Substitutions in a minibinder against a bacterial nuclear transport factor 2 family protein

The starting design was an 81-residue minibinder that laid its first two helices, and the loop between them, against a bacterial protein of the nuclear transport factor 2 family. All structures and effects on binding described here were computed predictions, plausible but never measured.

Target sequence: MTEGKEETIKRYFSAWIHKGSDALNDLFEGDIFYSECYGPEYHGLSQVKRWFSEWNERGTVIQWDIKRMIHENEDYVVEWFFKCLYDGNLEAFDGVSWITFGLHGKIIEVKEFQSKSEHHHPYDVHTID

Starting binder sequence: SEERRRVALILRRLLRRSLAAYERGQVDYTPSEILAAAQEYAANTEEPVLGEIVGELRRRVEAGEALSFEEIDAALAPAIQ

Structure prediction before any mutation:
Amino acid sequence: MTEGKEETIKRYFSAWIHKGSDALNDLFEGDIFYSECYGPEYHGLSQVKRWFSEWNERGTVIQWDIKRMIHENEDYVVEWFFKCLYDGNLEAFDGVSWITFGLHGKIIEVKEFQSKSEHHHPYDVHTID
Amino acid sequence: SEERRRVALILRRLLRRSLAAYERGQVDYTPSEILAAAQEYAANTEEPVLGEIVGELRRRVEAGEALSFEEIDAALAPAIQ
Repeated sequence: MTEGKEETIKRYFSAWIHKGSDALNDLFEGDIFYSECYGPEYHGLSQVKRWFSEWNERGTVIQWDIKRMIHENEDYVVEWFFKCLYDGNLEAFDGVSWITFGLHGKIIEVKEFQSKSEHHHPYDVHTID
Repeated sequence: SEERRRVALILRRLLRRSLAAYERGQVDYTPSEILAAAQEYAANTEEPVLGEIVGELRRRVEAGEALSFEEIDAALAPAIQ
């Protein structure tokens, strides 16, 4: 069966849970550009795999849960929740990935954006006007 | 299975590193919080036996037992073989 683009995204997220570096060969174009929400940017699959390996030596992804996914043409926007243990610290945040597919059904660009996972409501949410 | 062993090894490393950091005073979380995070991880691996193992360790620590490297290793050994 031909792998769908949503399935490719789900497999990418799952690769982080299982620390499965080899899965990336099937999911990413060789010339992928990856801009992670922490600031670093990686050019090409070799750099992404190096980052994946080095990050996973220092941390473990506890959760990377897809909340919502929308798309138009080759562009996908994925809302998620991320939790990890990295260098002994528990971190968690919400985020969005803007994922672009290339001509061969593989991911060619990822841009990640983060926001707080804890929220509050400064105004009453129980009053309907 | 090979996937179960892989994720069990990840779990053991996570628990051992977290406990070591806690014992060195390098982190604010407790052993109970370490085990809660490990249980969340186990739930995301789709390996029910790992959740059961971590759940038992968590119950014992919440009942007042100290978490140790030896207990972590012993609890996960069956899943790693």

On the binder's first helix, Glu3, Val7 and Ile10 gathered around target His18, and Leu14 rested on target Thr60 and Leu85. Binder Arg6 hydrogen-bonded to the target backbone at His18 and Lys19, as binder Arg13 and Arg17 did at Glu57. In the binder's loop, Val27 and Tyr29 met the target around Gly88. On the second helix, Glu40 formed a salt bridge with target Lys83, while Tyr41 and Asn44 bonded to the target backbone at Ile17 and Ile62, respectively. Each trial altered the best design so far, called the incumbent.

The first trial was Y41F. According to the prediction, this variant bound less well than the incumbent. Phenylalanine still lay against target Ile17, Thr60 and Ile62, but had no hydroxyl to bond with the Ile17 backbone. That bond probably mattered, although binder Arg13 also traded its salt bridge with target Glu57 for a backbone bond at Asn56. Tyr41 stayed.

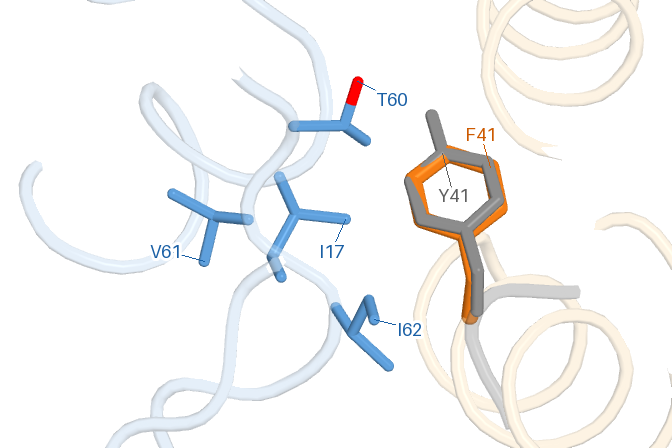
Y41F is shown with the old side chain in gray, the new one in orange, and target Ile17, Thr60, Val61 and Ile62 in blue. Here and below, any dashes link polar atoms that lie close in one sampled model; some don't hold up in repeat predictions, and the text doesn't count them.

L19F had essentially no effect on predicted binding. Neither leucine nor the larger phenylalanine made lasting contact with the target from this first-helix position, so the added bulk apparently had nothing to engage. The substitution was not adopted.

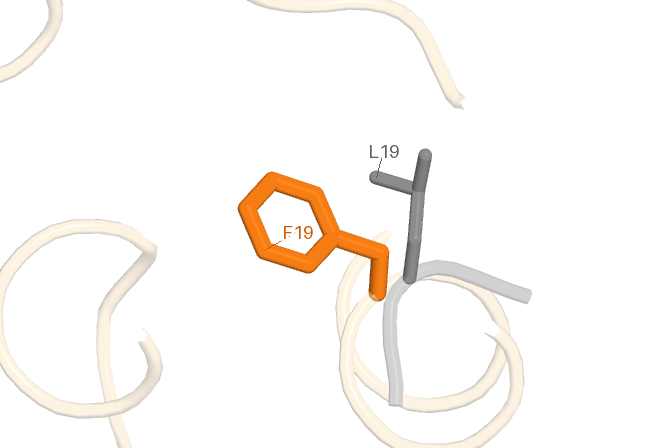
L19F is shown with no target residue near enough to draw.

When the binder underwent R6L, its complex was expected to form about as readily as before. Leucine could not reproduce the arginine's bonds to the backbone of target His18 and Lys19, and it found no steady contact of its own. Those bonds seemed dispensable in this design, but with nothing gained, Arg6 remained.

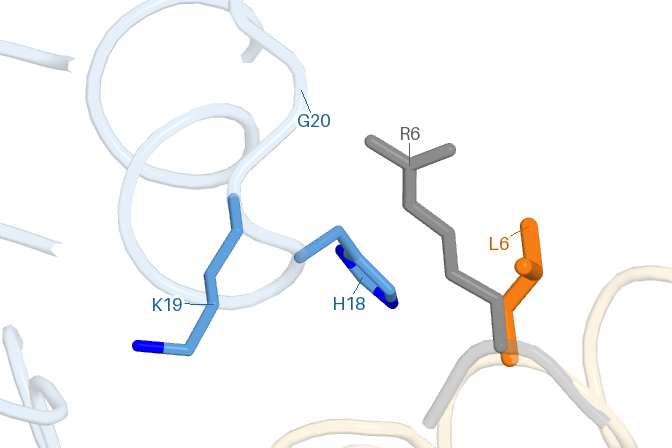
R6L is shown beside target His18, Lys19 and Gly20.

Under Y41R, the modelled interface became far weaker, and the binder could no longer be placed reliably on the target. The tyrosine ring had covered a largely nonpolar patch formed by target Ile17, Thr60 and Ile62. A flexible, charged arginine was presumably a poor match for that surface, and it was discarded.

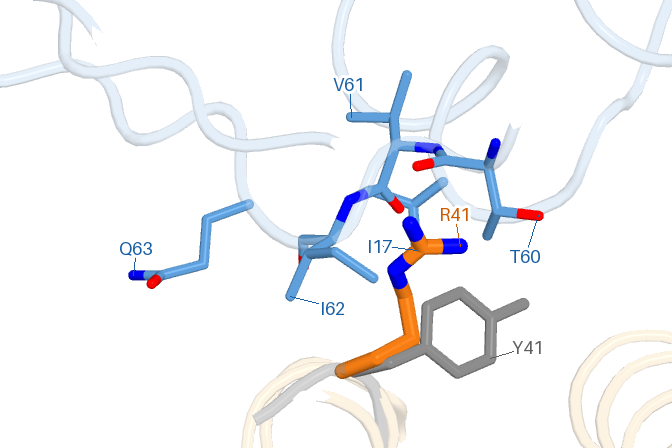
Y41R is shown with the variant laid onto the earlier design's pose, near target Ile17, Thr60, Val61, Ile62 and Gln63.

By the model's reckoning, the E40F variant was a much weaker binder than the incumbent. The salt bridge to target Lys83 gave way to a ring resting on target Gln63, and binder Glu3 and Asn44 lost touch with target His18 and Ile17, respectively. A bulky hydrophobic group may have been ill suited to these polar neighbors. The starting design stood.

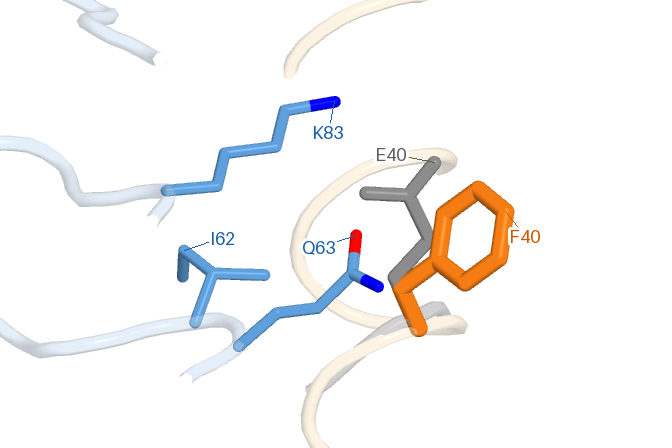
E40F is shown beside target Ile62, Gln63 and Lys83.

In the E40Q variant, the binder's predicted hold on the target was stronger. Glutamine also gave up the salt bridge to target Lys83, but settled against target Ile62 and Gln63, while binder Leu14 slipped off target Thr60. An amide keeps the size and polarity of glutamate without its charge, and so may have been easier to partly bury. E40Q was carried forward in the new incumbent.

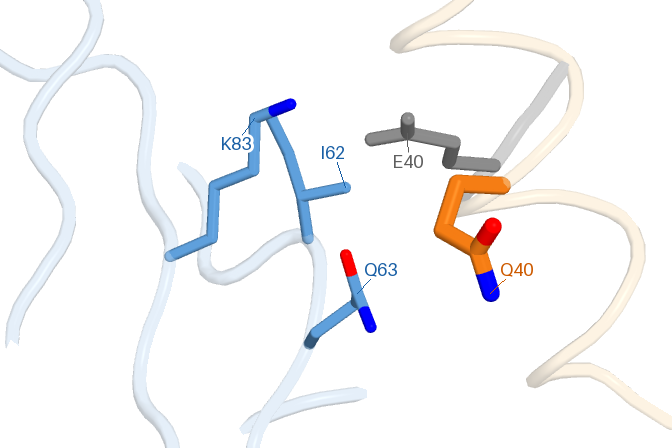
E40Q is shown beside target Ile62, Gln63 and Lys83.

The prediction for N44L was that it bound far worse than this incumbent. Asparagine had hydrogen-bonded from the second helix to the backbone of target Ile62, whereas the leucine variant had no dependable docking arrangement. The two side chains are of similar size, so the loss of the polar amide was the likely cause. Asn44 was retained.

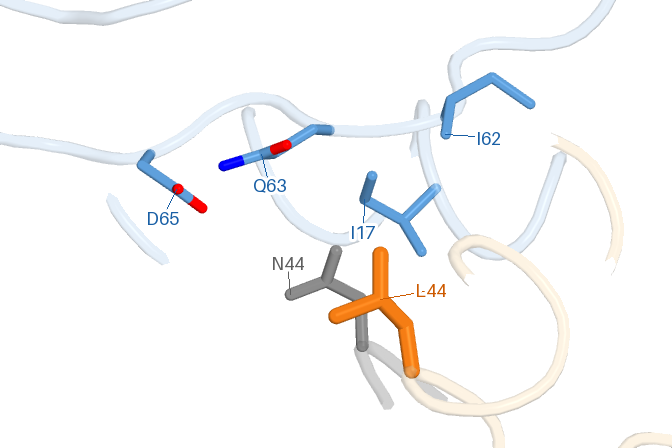
N44L is shown with target Ile17, Ile62, Gln63 and Asp65.

R13A weakened predicted binding. Although the arginine sat near the like charge of target Lys19, it had leaned on target Glu57 and bonded to its backbone. Alanine was too short to do either, and binder Glu3, Val7 and Ile10 also parted from target His18. The arginine's contacts seemed to outweigh any repulsion, and it was kept.

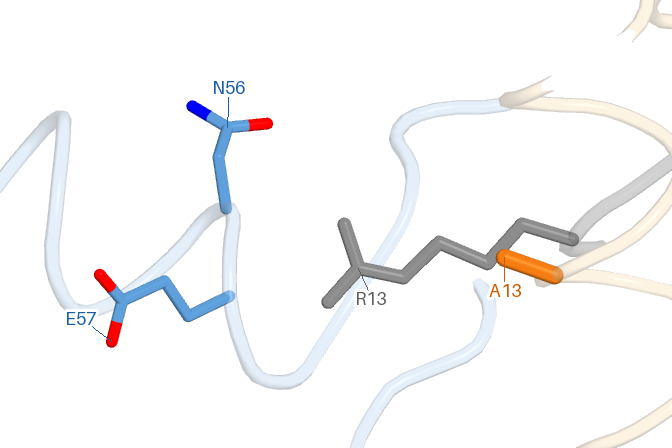
R13A is shown beside target Asn56 and Glu57.

With R13K, the complex was expected to form less readily. Lysine preserved the positive charge and the backbone bond to target Glu57 but no longer lay against that residue, and binder Ile10 lost contact with target His18. Taken with the alanine result, this suggested that arginine's reach and flat guanidinium group supplied something beyond charge. The incumbent was unchanged.

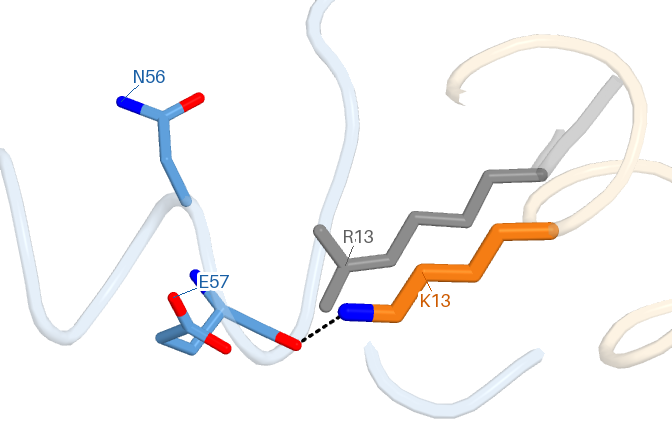
R13K is shown beside target Asn56 and Glu57.

Under E47Q, the computed interface became stronger. This position, in the loop after the second helix, had no persistent contact with the target before or after. Elsewhere, binder Leu14 regained target Thr60 and binder Arg17 bonded to the backbone of target Arg58, while binder Glu3, Val7 and Ile10 left target His18. These mixed changes did not clearly explain the gain. E47Q joined E40Q in the incumbent.

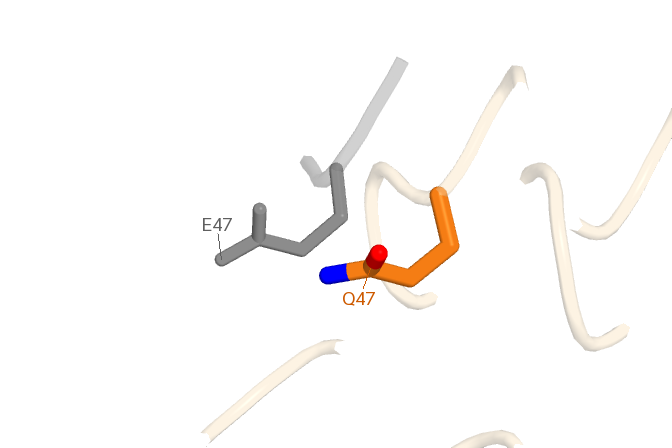
E47Q is shown with no target residue near enough to draw.

The model judged the Q40M variant a far weaker binder than the incumbent. Methionine pressed against target Ile62 and Gln63, which glutamine only grazed in this design, and binder Val27 and Ile34 picked up contacts with target Gly88 and Leu90, respectively. The contacts alone therefore did not explain the loss. Since phenylalanine had also fared badly, the position probably needed a polar tip beside target Gln63 and Lys83. Gln40 stayed.

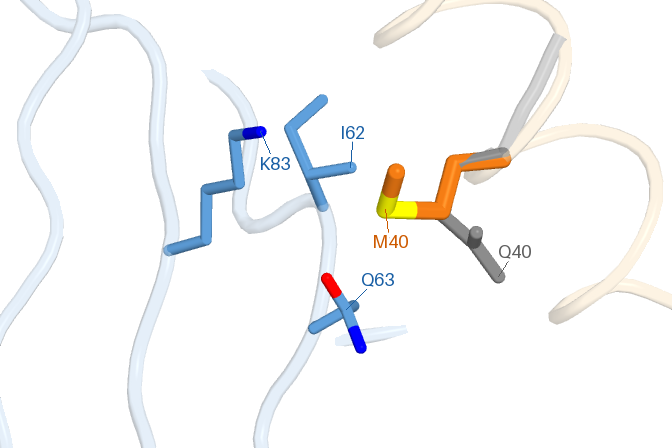
Q40M is shown beside target Ile62, Gln63 and Lys83.

In the L14K variant, the binder's predicted hold was much weaker, and no trustworthy placement emerged. Leucine had fitted against target Thr60 and Leu85. Lysine would presumably have had to shed water from its charged end to occupy that mostly nonpolar site, and the substitution was rejected.

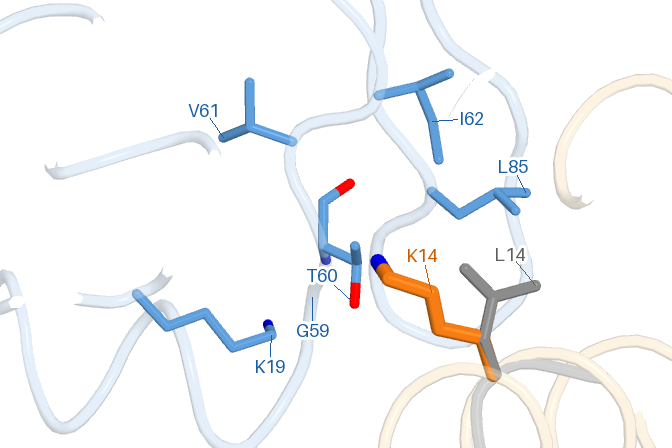
L14K is shown with the variant laid onto the earlier design's pose, among target Lys19, Gly59, Thr60, Val61, Ile62 and Leu85.

According to the prediction, the R6N variant bound worse than the incumbent. The shorter asparagine lost the backbone bond to target His18 and made no stable replacement. Leucine had lost that bond without penalty, but in an earlier design. The bond may have mattered more once neighboring binder residues had left His18, or asparagine may have supported the helix less well than leucine. Arg6 was kept.

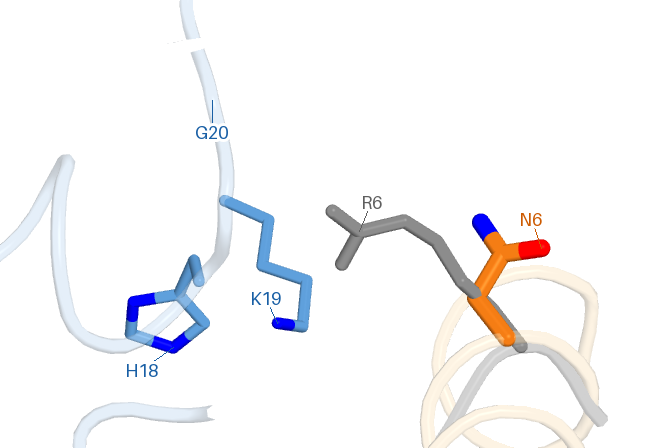
R6N is shown beside target His18, Lys19 and Gly20.

L14Y greatly weakened predicted binding and left the binder's position uncertain. Tyrosine offers ample nonpolar surface, but its rigid, hydroxyl-tipped ring may not have fitted where leucine met target Thr60 and Leu85. Together with the lysine result, this pointed to a need for a compact hydrophobic side chain. Leu14 remained.

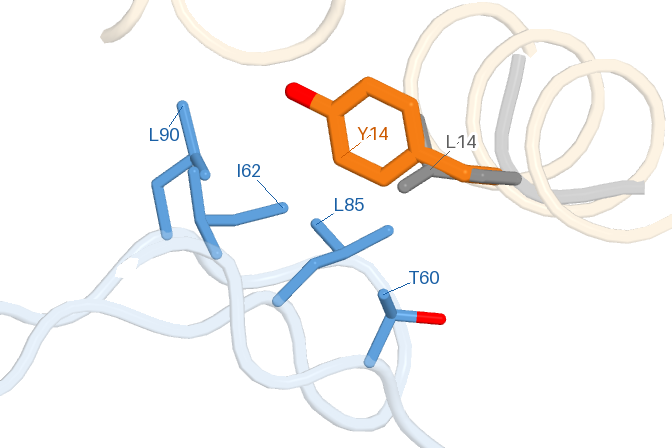
L14Y is shown with target Thr60, Ile62, Leu85 and Leu90.

When the binder underwent Y41L, the modelled complex formed far less readily. In the incumbent, tyrosine spanned target Ile17, Thr60, Val61 and Ile62 and bonded to the Ile17 backbone, whereas leucine reached only Ile62. New hydrogen bonds from binder Glu3 and Arg13 did not compensate. Hydrophobicity alone appeared insufficient here, and the variant was set aside.

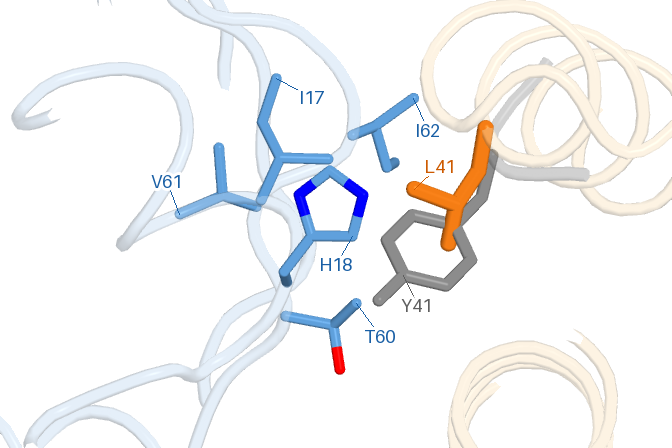
Y41L is shown with target Ile17, His18, Thr60, Val61 and Ile62.

Under Y41S, the predicted interface became much weaker. Serine touched and hydrogen-bonded to target Thr60, but the binder shifted, gaining contacts at target Gly59, Asp87 and Gly88 and losing others at His18, Lys19 and Glu57. Tyr41 was retained. The substitutions at this position together implied that it needed both a ring to cover the patch and a hydroxyl held far enough out to reach the target backbone.

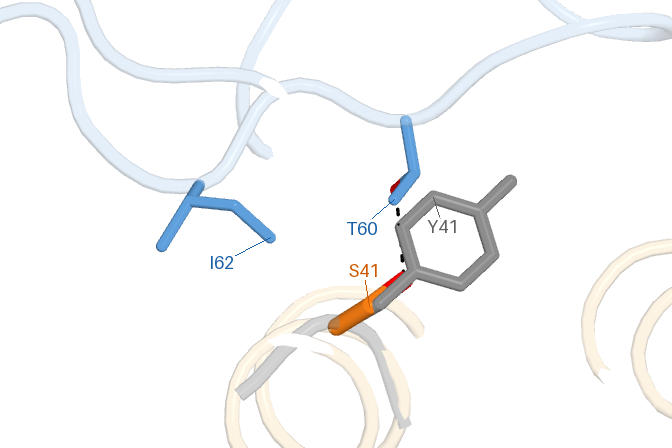
Y41S is shown with the old binder laid onto the new pose, beside target Thr60 and Ile62.

By the model's reckoning, the Y29N variant was a stronger binder than the incumbent. The loop tyrosine had lain across target Gly88, Asn89 and Leu90 and bonded to the Gly88 backbone. Asparagine kept that bond and the contact with Leu90, and added a bond to the Leu90 backbone, while binder Val27 came back against target Gly88. A short amide, able both to donate and to accept hydrogen bonds, probably matched this stretch of backbone better than a large ring. Y29N was adopted.

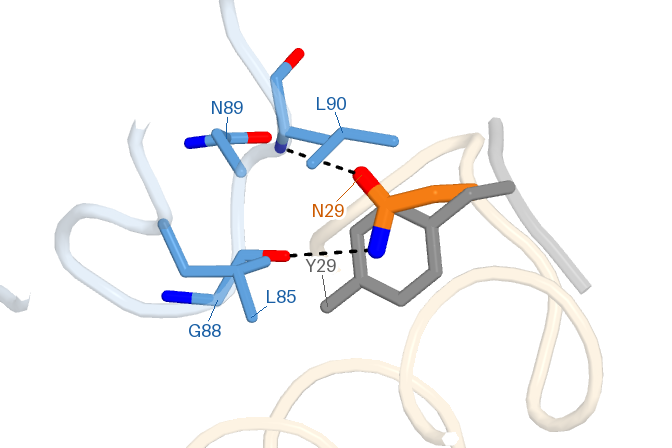
Y29N is shown with target Leu85, Gly88, Asn89 and Leu90.

The best design overall was thus E40Q+E47Q+Y29N. It was predicted to bind far better than the starting design, and its interface was modelled with confidence. In this complex, binder Gln40 hydrogen-bonded to target Gln63 and Lys83, while binder Ala37 and Thr45 rested on target Ile62 and His18, respectively.

Final binder sequence: SEERRRVALILRRLLRRSLAAYERGQVDNTPSEILAAAQQYAANTEQPVLGEIVGELRRRVEAGEALSFEEIDAALAPAIQ

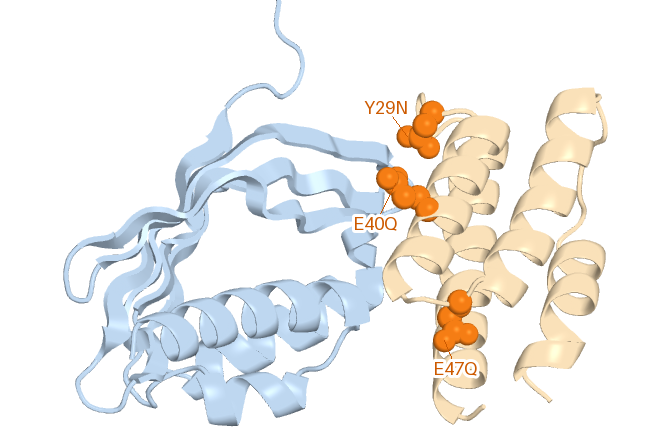
The whole final complex is shown with the target in pale blue, the binder in pale orange, and the side chains that differ from the start as orange spheres.

Against this target, the predictions favored a closely fitted nonpolar center surrounded by hydrogen bonds to the target backbone. The center called for leucine at binder position 14, against target Thr60 and Leu85, and tyrosine at binder position 41, covering target Ile17, Thr60 and Ile62 with its hydroxyl bonded to the backbone. Around it, the favored binder residues were Asn44 for the backbone of target Ile62, Asn29 for that of Gly88 and Leu90, and Arg13 for Glu57, with less consistent support for Arg6 near target His18. Neutral glutamine was preferred to glutamate at binder position 40 and, for unclear reasons, at 47. The predictions argued against hydrophobic replacements at binder positions 40 and 44, charge or aromatic bulk at 14, shorter side chains at 13, asparagine at 6, and every tested replacement of Tyr41.